# Fitting a nanobody to a VRR-NUC domain protein

A binder at this site has to cover greasy side chains while accommodating the charges beside them. The target, a VRR-NUC domain-containing protein from metagenomes, presents helices and a loop in which leucine, isoleucine and aromatic residues lie among lysines, arginines and aspartates.

Target sequence: MKRKDRFKIRITENNVKRLVKDYLDIKGYFHFPITQGLGAYKGIPDRIAVKNGKTIYIEVKKPGGKQSEHQIKFQVDLERAGGEYILITCFEDLINKII

Starting nanobody: QVQLVESGGGLVQPGGSLRLSCAASRSITYSYVVGWYRQAPGKERESVASHFFKGLRLYADSVKGRFTISRDNAKNTVYLQMNSLKPEDTAVYYCTTLDVLTMEESWGQGTQVTVSS

Here is the predicted structure of the unmutated complex.
Amino acid sequence: MKRKDRFKIRITENNVKRLVKDYLDIKGYFHFPITQGLGAYKGIPDRIAVKNGKTIYIEVKKPGGKQSEHQIKFQVDLERAGGEYILITCFEDLINKII
Amino acid sequence: QVQLVESGGGLVQPGGSLRLSCAASRSITYSYVVGWYRQAPGKERESVASHFFKGLRLYADSVKGRFTISRDNAKNTVYLQMNSLKPEDTAVYYCTTLDVLTMEESWGQGTQVTVSS
Repeated sequence: MKRKDRFKIRITENNVKRLVKDYLDIKGYFHFPITQGLGAYKGIPDRIAVKNGKTIYIEVKKPGGKQSEHQIKFQVDLERAGGEYILITCFEDLINKII
Repeated sequence: QVQLVESGGGLVQPGGSLRLSCAASRSITYSYVVGWYRQAPGKERESVASHFFKGLRLYADSVKGRFTISRDNAKNTVYLQMNSLKPEDTAVYYCTTLDVLTMEESWGQGTQVTVSS
């Protein structure tokens, strides 16, 4: 695919998180990280972003990374309730999934 | 669509240096990513360096420590400083940008870099 050319460069999970943050800024989202603490809901994602009344829940993993069992359950429960969950592992995910 | 014009290529001895420039026809301040690709004869085009909005820079392993990407938003220009050049760096080098509003990629015409003893 055309996008694989940009991804022959090794990228870390922290790099993906930086790309997400900067992309949301440019696209005009109100967004903030979710800081986990004692009693936090299991599997909560890394960040919430809001634009035009639409709220998305964003989980970041490095390329090839997988969600934990708790994260998968969170996604299922959220989507069944009508929420939007987006998994970002690479540059293509970002530009294809967050409009 | 932004127009991109590369310059600064040429013939250089191994171990030498070149600085490529890429002039953009309009502001690149909000270009989410600007970058350099290269294509050697008979090979697929490959990413060399990328400069993302707010400063993250990523490099191909083959050029790390030798090449430095930078941008000057006031001049609408992207640079690639290439040091310690090797014959395997011989290629046509292309500048690219991603337009955030349209999500379109733009590419320059390319500039030839030849590293030959």

Numbering is sequential along each chain, without an antibody scheme. All structures and outcomes here are computational predictions, untested by experiment. Each step mutates the nanobody and compares it with the reference, the best design so far.

## Step 1: p.Leu58Gln and p.Thr97Gln

Leu58 in CDR2 lies against target Ile9 and Ile11, while Thr97 in CDR3 has no lasting contact. Given these mutations, the variant is expected to fall short of the reference in binding.

Gln97 makes a backbone hydrogen bond to target Arg6, but Gln58 keeps only Ile9. A polar amide may cover these isoleucines poorly, though neither mutation is isolated.

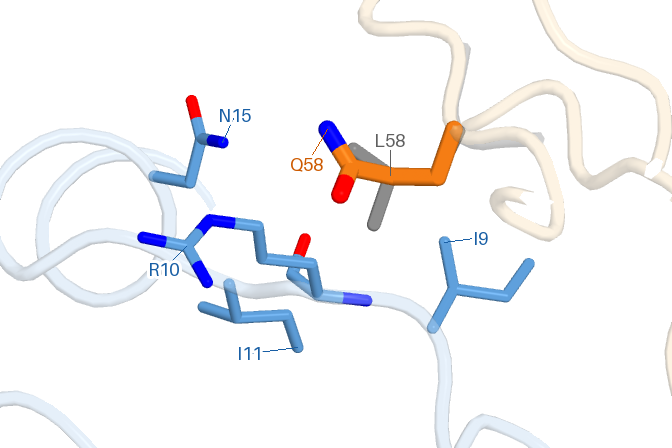
p.Leu58Gln near target Ile9 and Ile11, with the old side chain gray, the new one orange and target residues blue. Dashes in these pictures mark polar contacts in a single prediction; the text follows the consensus of the predictions, so the two can differ.

## Step 2: p.Leu56Phe

Leu56 in CDR2 touches target Asn15, Arg18 and Leu19. Against the target, p.Leu56Phe makes for an essentially unchanged binder in the prediction.

The ring meets the same residues, so either hydrophobe seems to fit. The reference stays.

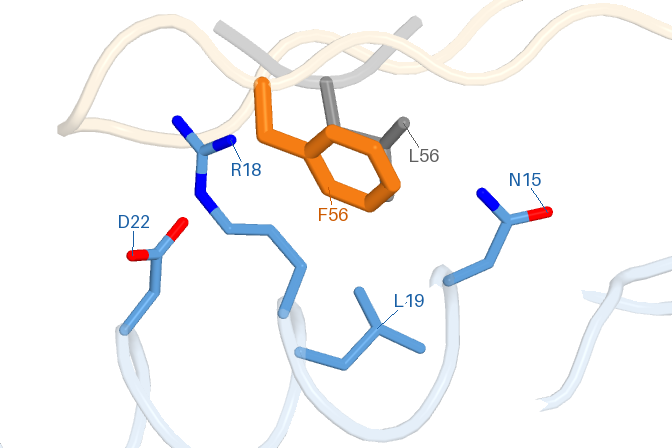
p.Leu56Phe beside target Asn15, Arg18 and Leu19.

## Step 3: p.Val34Ala and p.Glu105Gln

Val34 in CDR1 makes no regular contact, and Glu105 in CDR3 forms a salt bridge with target Arg6. This variant is predicted to bind more strongly than the reference, and replaces it.

Gln105 gives up the bridge and only grazes target Met1, while Ala34 stays clear. In CDR2, Phe52 reaches target Phe7 and Lys54 gains a backbone hydrogen bond to target Arg18. The benefit may be indirect.

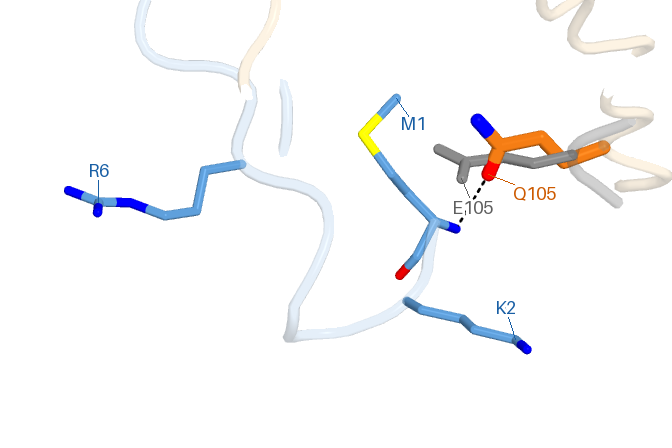
p.Glu105Gln with target Met1, Lys2 and Arg6.

## Step 4: p.Tyr32Val and p.Val100Tyr

Tyr32 in CDR1 hydrogen-bonds to the backbone of target Leu19 and contacts Asp22, Tyr23 and Phe91. Val100 in CDR3 meets target Tyr23, Ile26 and Lys27, with a backbone hydrogen bond to the last. The modelled variant engages the target far less strongly than the reference.

Val32 has no lasting partner, and Tyr100 loses Lys27 along with the hydrogen bond. Either loss could matter, and both mutations are dropped.

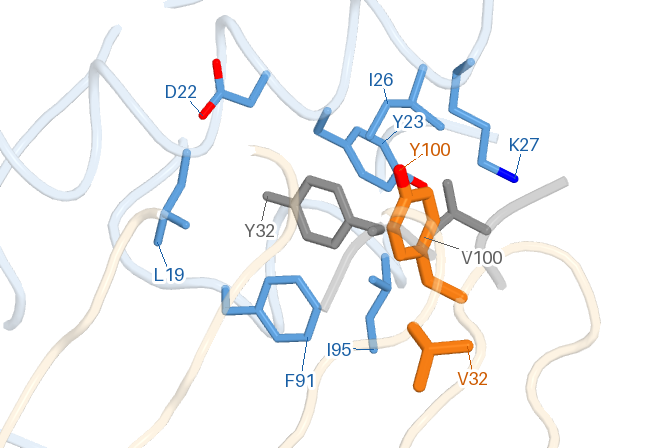
p.Val100Tyr and p.Tyr32Val around target Tyr23, Ile26, Lys27 and Phe91.

## Step 5: p.Val33Arg, p.Lys54Tyr and p.Leu56Phe

Val33 in CDR1 brushes target Phe91, Lys54 forms a salt bridge with target Asp25, and Leu56 covers target Arg18 and Leu19. When these mutations are introduced, the predicted complex is much weaker.

No reliable binding orientation emerges. Since Phe56 was tolerated alone, suspicion falls on removing the bridge or putting a charge near Phe91.

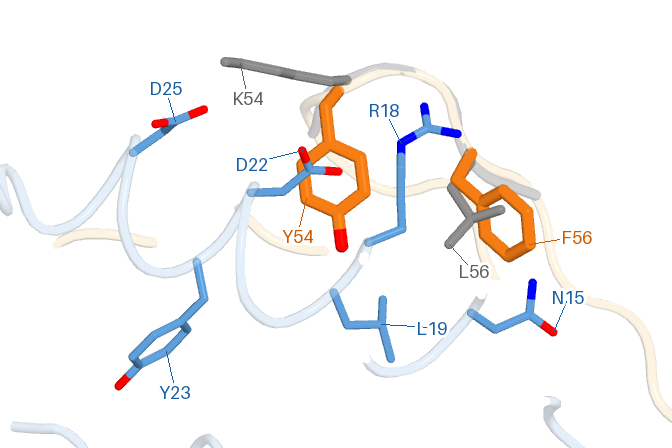
p.Lys54Tyr and p.Leu56Phe, laid onto the earlier design's pose, near target Arg18, Leu19 and Asp25.

## Step 6: p.Phe53Pro and p.Leu56Arg

Here we examine Phe53 in CDR2, which rests on target Ile26, and Leu56, on target Arg18 and Leu19. Predicted binding is greatly diminished.

Both replacements keep those partners, but the nanobody shifts and Arg56 brings positive charge close to Arg18. Repulsion, or proline constraining the loop, could be responsible.

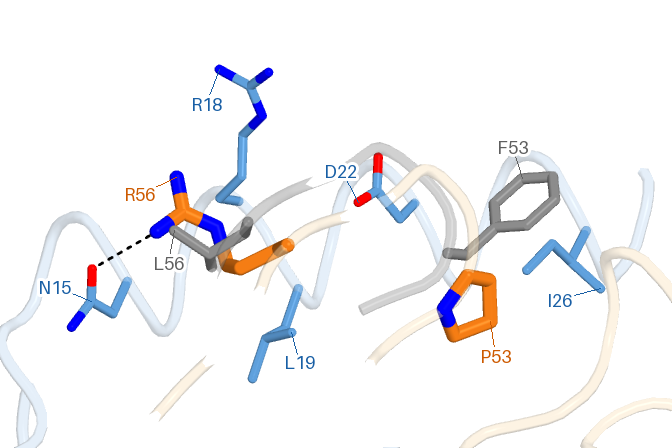
p.Leu56Arg and p.Phe53Pro with target Arg18, Leu19 and Ile26.

## Step 7: p.Tyr59Ser

Tyr59 in CDR2 only skims target Ile9. Given p.Tyr59Ser, the variant is expected to roughly equal the reference.

Serine skims it too, suggesting the ring contributes little. Tyrosine stays.

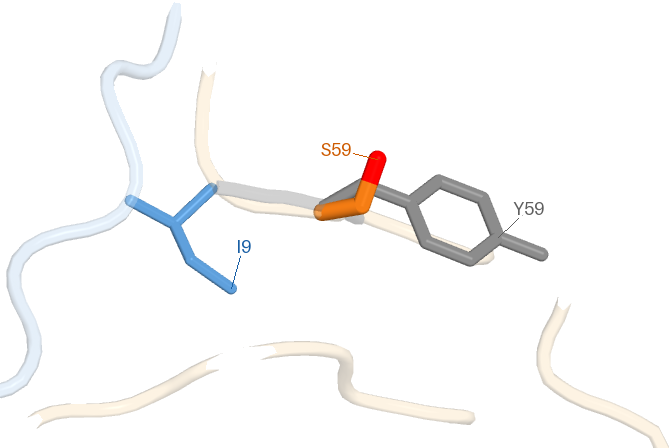
p.Tyr59Ser next to target Ile9.

## Step 8: p.Tyr32Arg, p.Phe52Gln and p.Tyr59Phe

Tyr32 touches target Leu19, Asp22, Tyr23 and Phe91, Phe52 sits against target Phe7, Leu19 and Phe91, and Tyr59 is peripheral. These mutations make for a far worse predicted binder.

The model cannot place it with confidence. Two rings facing a hydrophobic patch have become charged or polar, a plausible cause.

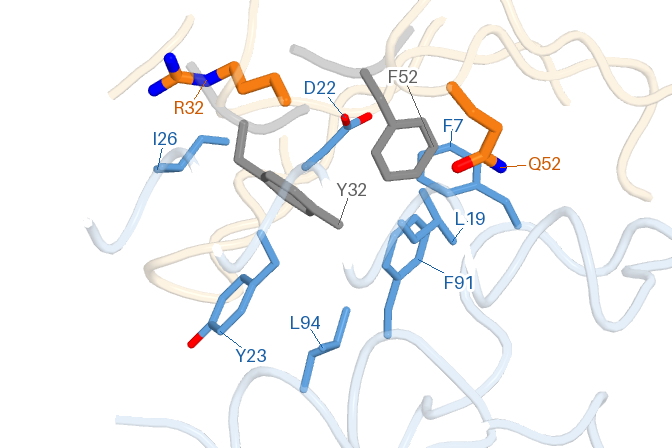
p.Tyr32Arg and p.Phe52Gln around target Phe7, Leu19, Tyr23 and Phe91.

## Step 9: p.Tyr32Phe, p.Phe52Gly and p.Leu101Ile

Tyr32 and Phe52 share target Leu19 and Phe91, while Leu101 in CDR3 touches target Lys27. This variant is computed to bind much less strongly than the reference.

Neither Phe32 nor Gly52 holds a contact, and Ile101 moves to target Ile26. Glycine probably leaves the hydrophobic patch poorly covered, though its effect is not isolated.

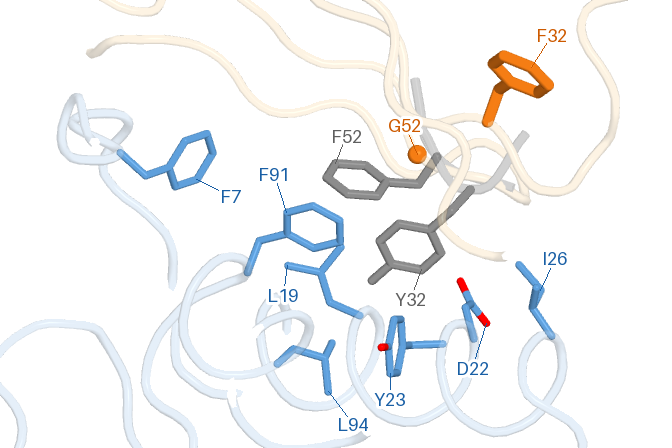
p.Tyr32Phe and p.Phe52Gly around target Phe7, Leu19 and Phe91.

## Step 10: p.Tyr32Trp, p.Phe52Gly and p.Val100Arg

Tyr32 and Phe52 again start at target Leu19 and Phe91, and Val100 at target Tyr23, Ile26 and Lys27. In the model, the variant engages the target far more weakly than the reference.

Its position is uncertain. Beyond losing the ring at 52, it may suffer from placing arginine near Lys27.

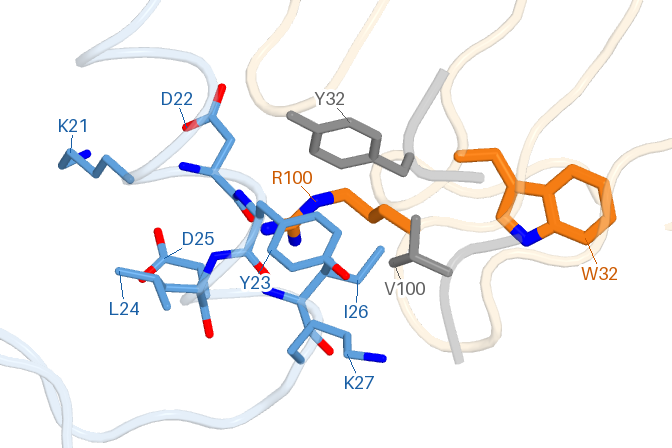
p.Tyr32Trp and p.Val100Arg, laid onto the earlier design's pose, near target Tyr23, Ile26 and Lys27.

## Step 11: p.Leu101Val

Leu101 leans on target Lys27. When p.Leu101Val is introduced, the predicted complex is about as tight as before.

Val101 just reaches target Ile26, so the Lys27 contact looks dispensable. The step 3 design remains the reference.

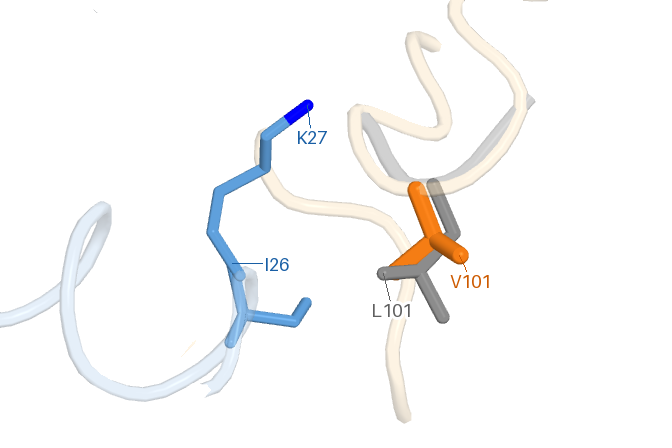
p.Leu101Val beside target Ile26 and Lys27.

## Step 12: p.Phe52Tyr

Here a hydroxyl is added to Phe52, which contacts target Phe7, Leu19 and Phe91. Predicted binding is enhanced, and this becomes the reference.

Tyr52 retains Leu19 and Phe91, with no hydrogen bond to the target evident. Binder Tyr32 withdraws, while Phe53 gains target Asp22 and Tyr23, and Tyr30 gains target Ile26. The advantage may come from this repacking.

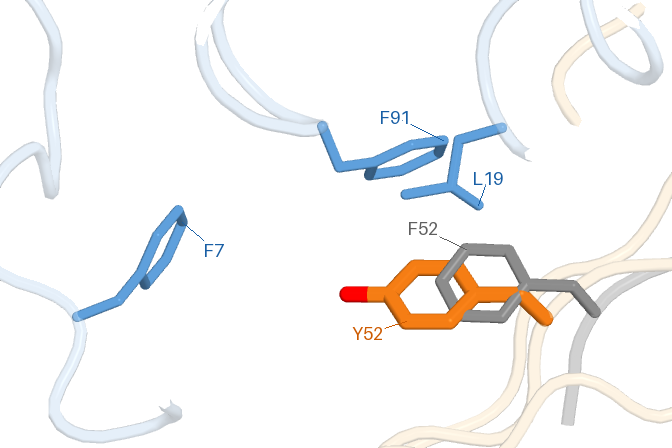
p.Phe52Tyr with target Phe7, Leu19 and Phe91.

## Step 13: p.Leu98Phe

Leu98 in CDR3 lies on target Phe91 and Ile95. Given p.Leu98Phe, the variant is expected to bind about as well as the reference.

Phenylalanine keeps both partners, so extra bulk apparently adds little here. Leucine stays.

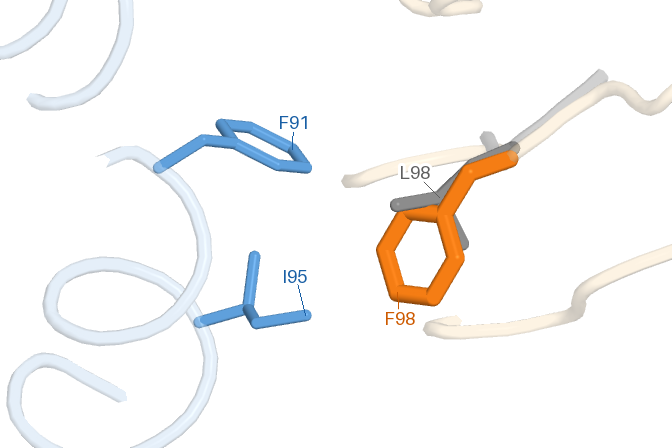
p.Leu98Phe against target Phe91 and Ile95.

## Step 14: p.Tyr32Thr, p.Leu56Phe and p.Leu98Phe

Tyr32 now has no stable contact, Leu56 touches target Arg18 and Leu19, and Leu98 touches target Phe91 and Ile95. Together the mutations make for a better predicted binder, and all are carried forward.

Thr32 stays clear, Phe56 adds target Asn15, and Phe98 keeps its partners. Each phenylalanine was neutral alone, so the gain may reflect threonine or the combination. Tyr32 is probably easier to replace once disengaged.

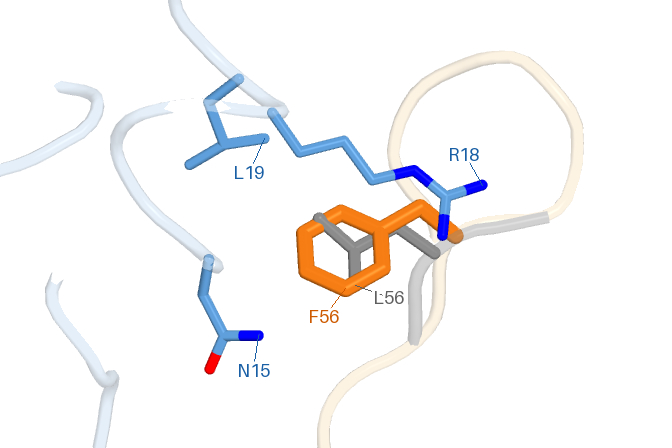
p.Leu56Phe against target Asn15, Arg18 and Leu19.

## Step 15: p.Gly35Met, p.Ser50Asn and p.Phe53Leu

Gly35 in CDR1 has no regular partner, Ser50 in CDR2 grazes target Ile9, and Phe53 spans target Asp22, Tyr23, Ile26 and Phe91. The variant is predicted to bind more strongly than the reference, and takes its place.

Met35 just reaches Phe91, Asn50 settles against Ile9, and Leu53 keeps all but Phe91. Binder Lys54 loses a salt bridge to target Asp22. Better packing may compensate, but no single mutation can be credited.

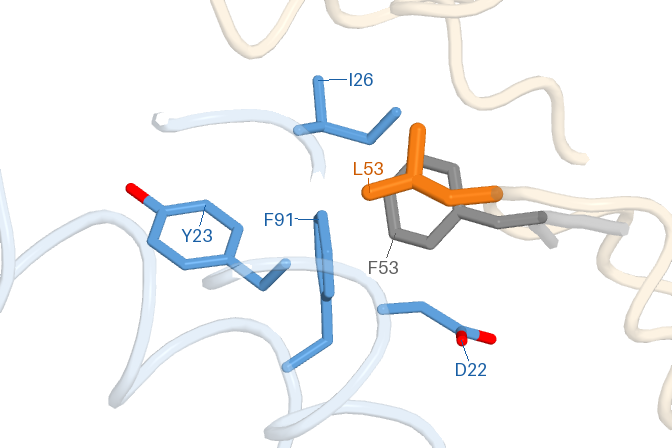
p.Phe53Leu with target Asp22, Tyr23, Ile26 and Phe91.

## Step 16: p.Tyr52Phe, p.Lys54Arg and p.Phe56Leu

Tyr52 covers target Leu19 and Phe91, Lys54 pairs with target Asp25, and Phe56 meets target Asn15, Arg18 and Leu19. The modelled variant engages the target less strongly than the reference.

Phe52 and Arg54 preserve their contacts, while Leu56 loses Asn15. Reversing the favorable step 12 mutation may contribute, and arginine cannot be judged separately.

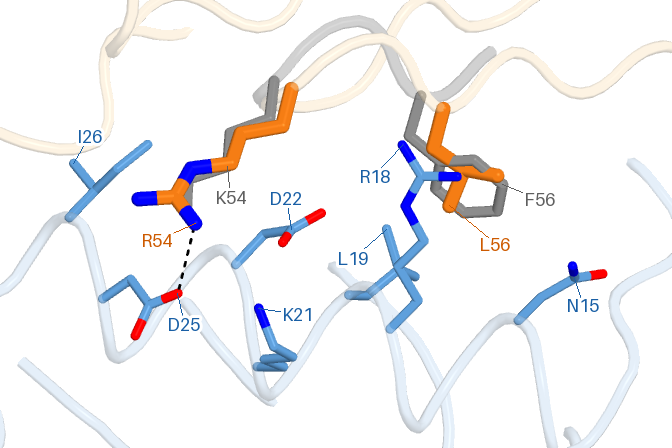
p.Lys54Arg and p.Phe56Leu near target Asn15, Arg18, Leu19 and Asp25.

## What the target wants

The step 15 design is the best overall, with a confidently modelled interface and far better predicted binding than the start.

Final nanobody: QVQLVESGGGLVQPGGSLRLSCAASRSITYSTVAMWYRQAPGKERESVANHYLKGFRLYADSVKGRFTISRDNAKNTVYLQMNSLKPEDTAVYYCTTFDVLTMEQSWGQGTQVTVSS

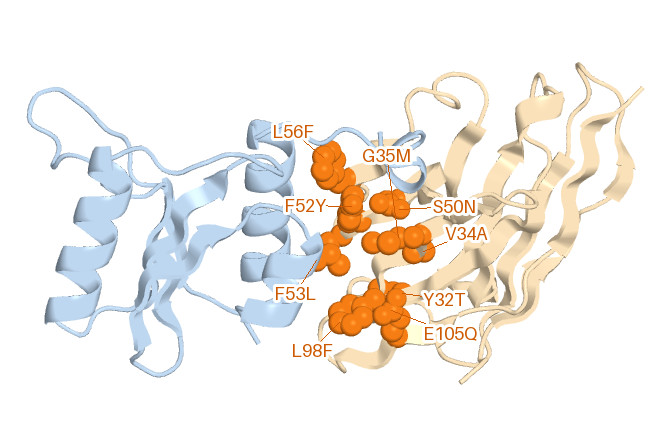
The final complex, with the target pale blue, the binder pale orange and side chains differing from the start as orange spheres.

The predictions favor a largely hydrophobic CDR2: an aromatic at 52, preferably tyrosine, over target Leu19 and Phe91; leucine or phenylalanine at 53 on Ile26 and at 56 on Arg18 and Leu19; and leucine at 58 by Ile9. In CDR3, they favor a hydrophobe at 98 against target Ile95 and compact Val100 against Tyr23, Ile26 and Lys27.

Charges sit well where they have partners, as binder Lys54 does with target Asp25 and framework Asp61 with target Arg10, although the original bridge to Arg6 is expendable. Binder positions 59 and 101 tolerate smaller residues, as does 32 once tyrosine occupies 52.

The predictions argue against glycine or glutamine at 52, proline at 53, tyrosine at 54 or 100, and arginine facing the hydrophobic patch or target Arg18 and Lys27. All these warnings come from combined mutations, so each is tentative.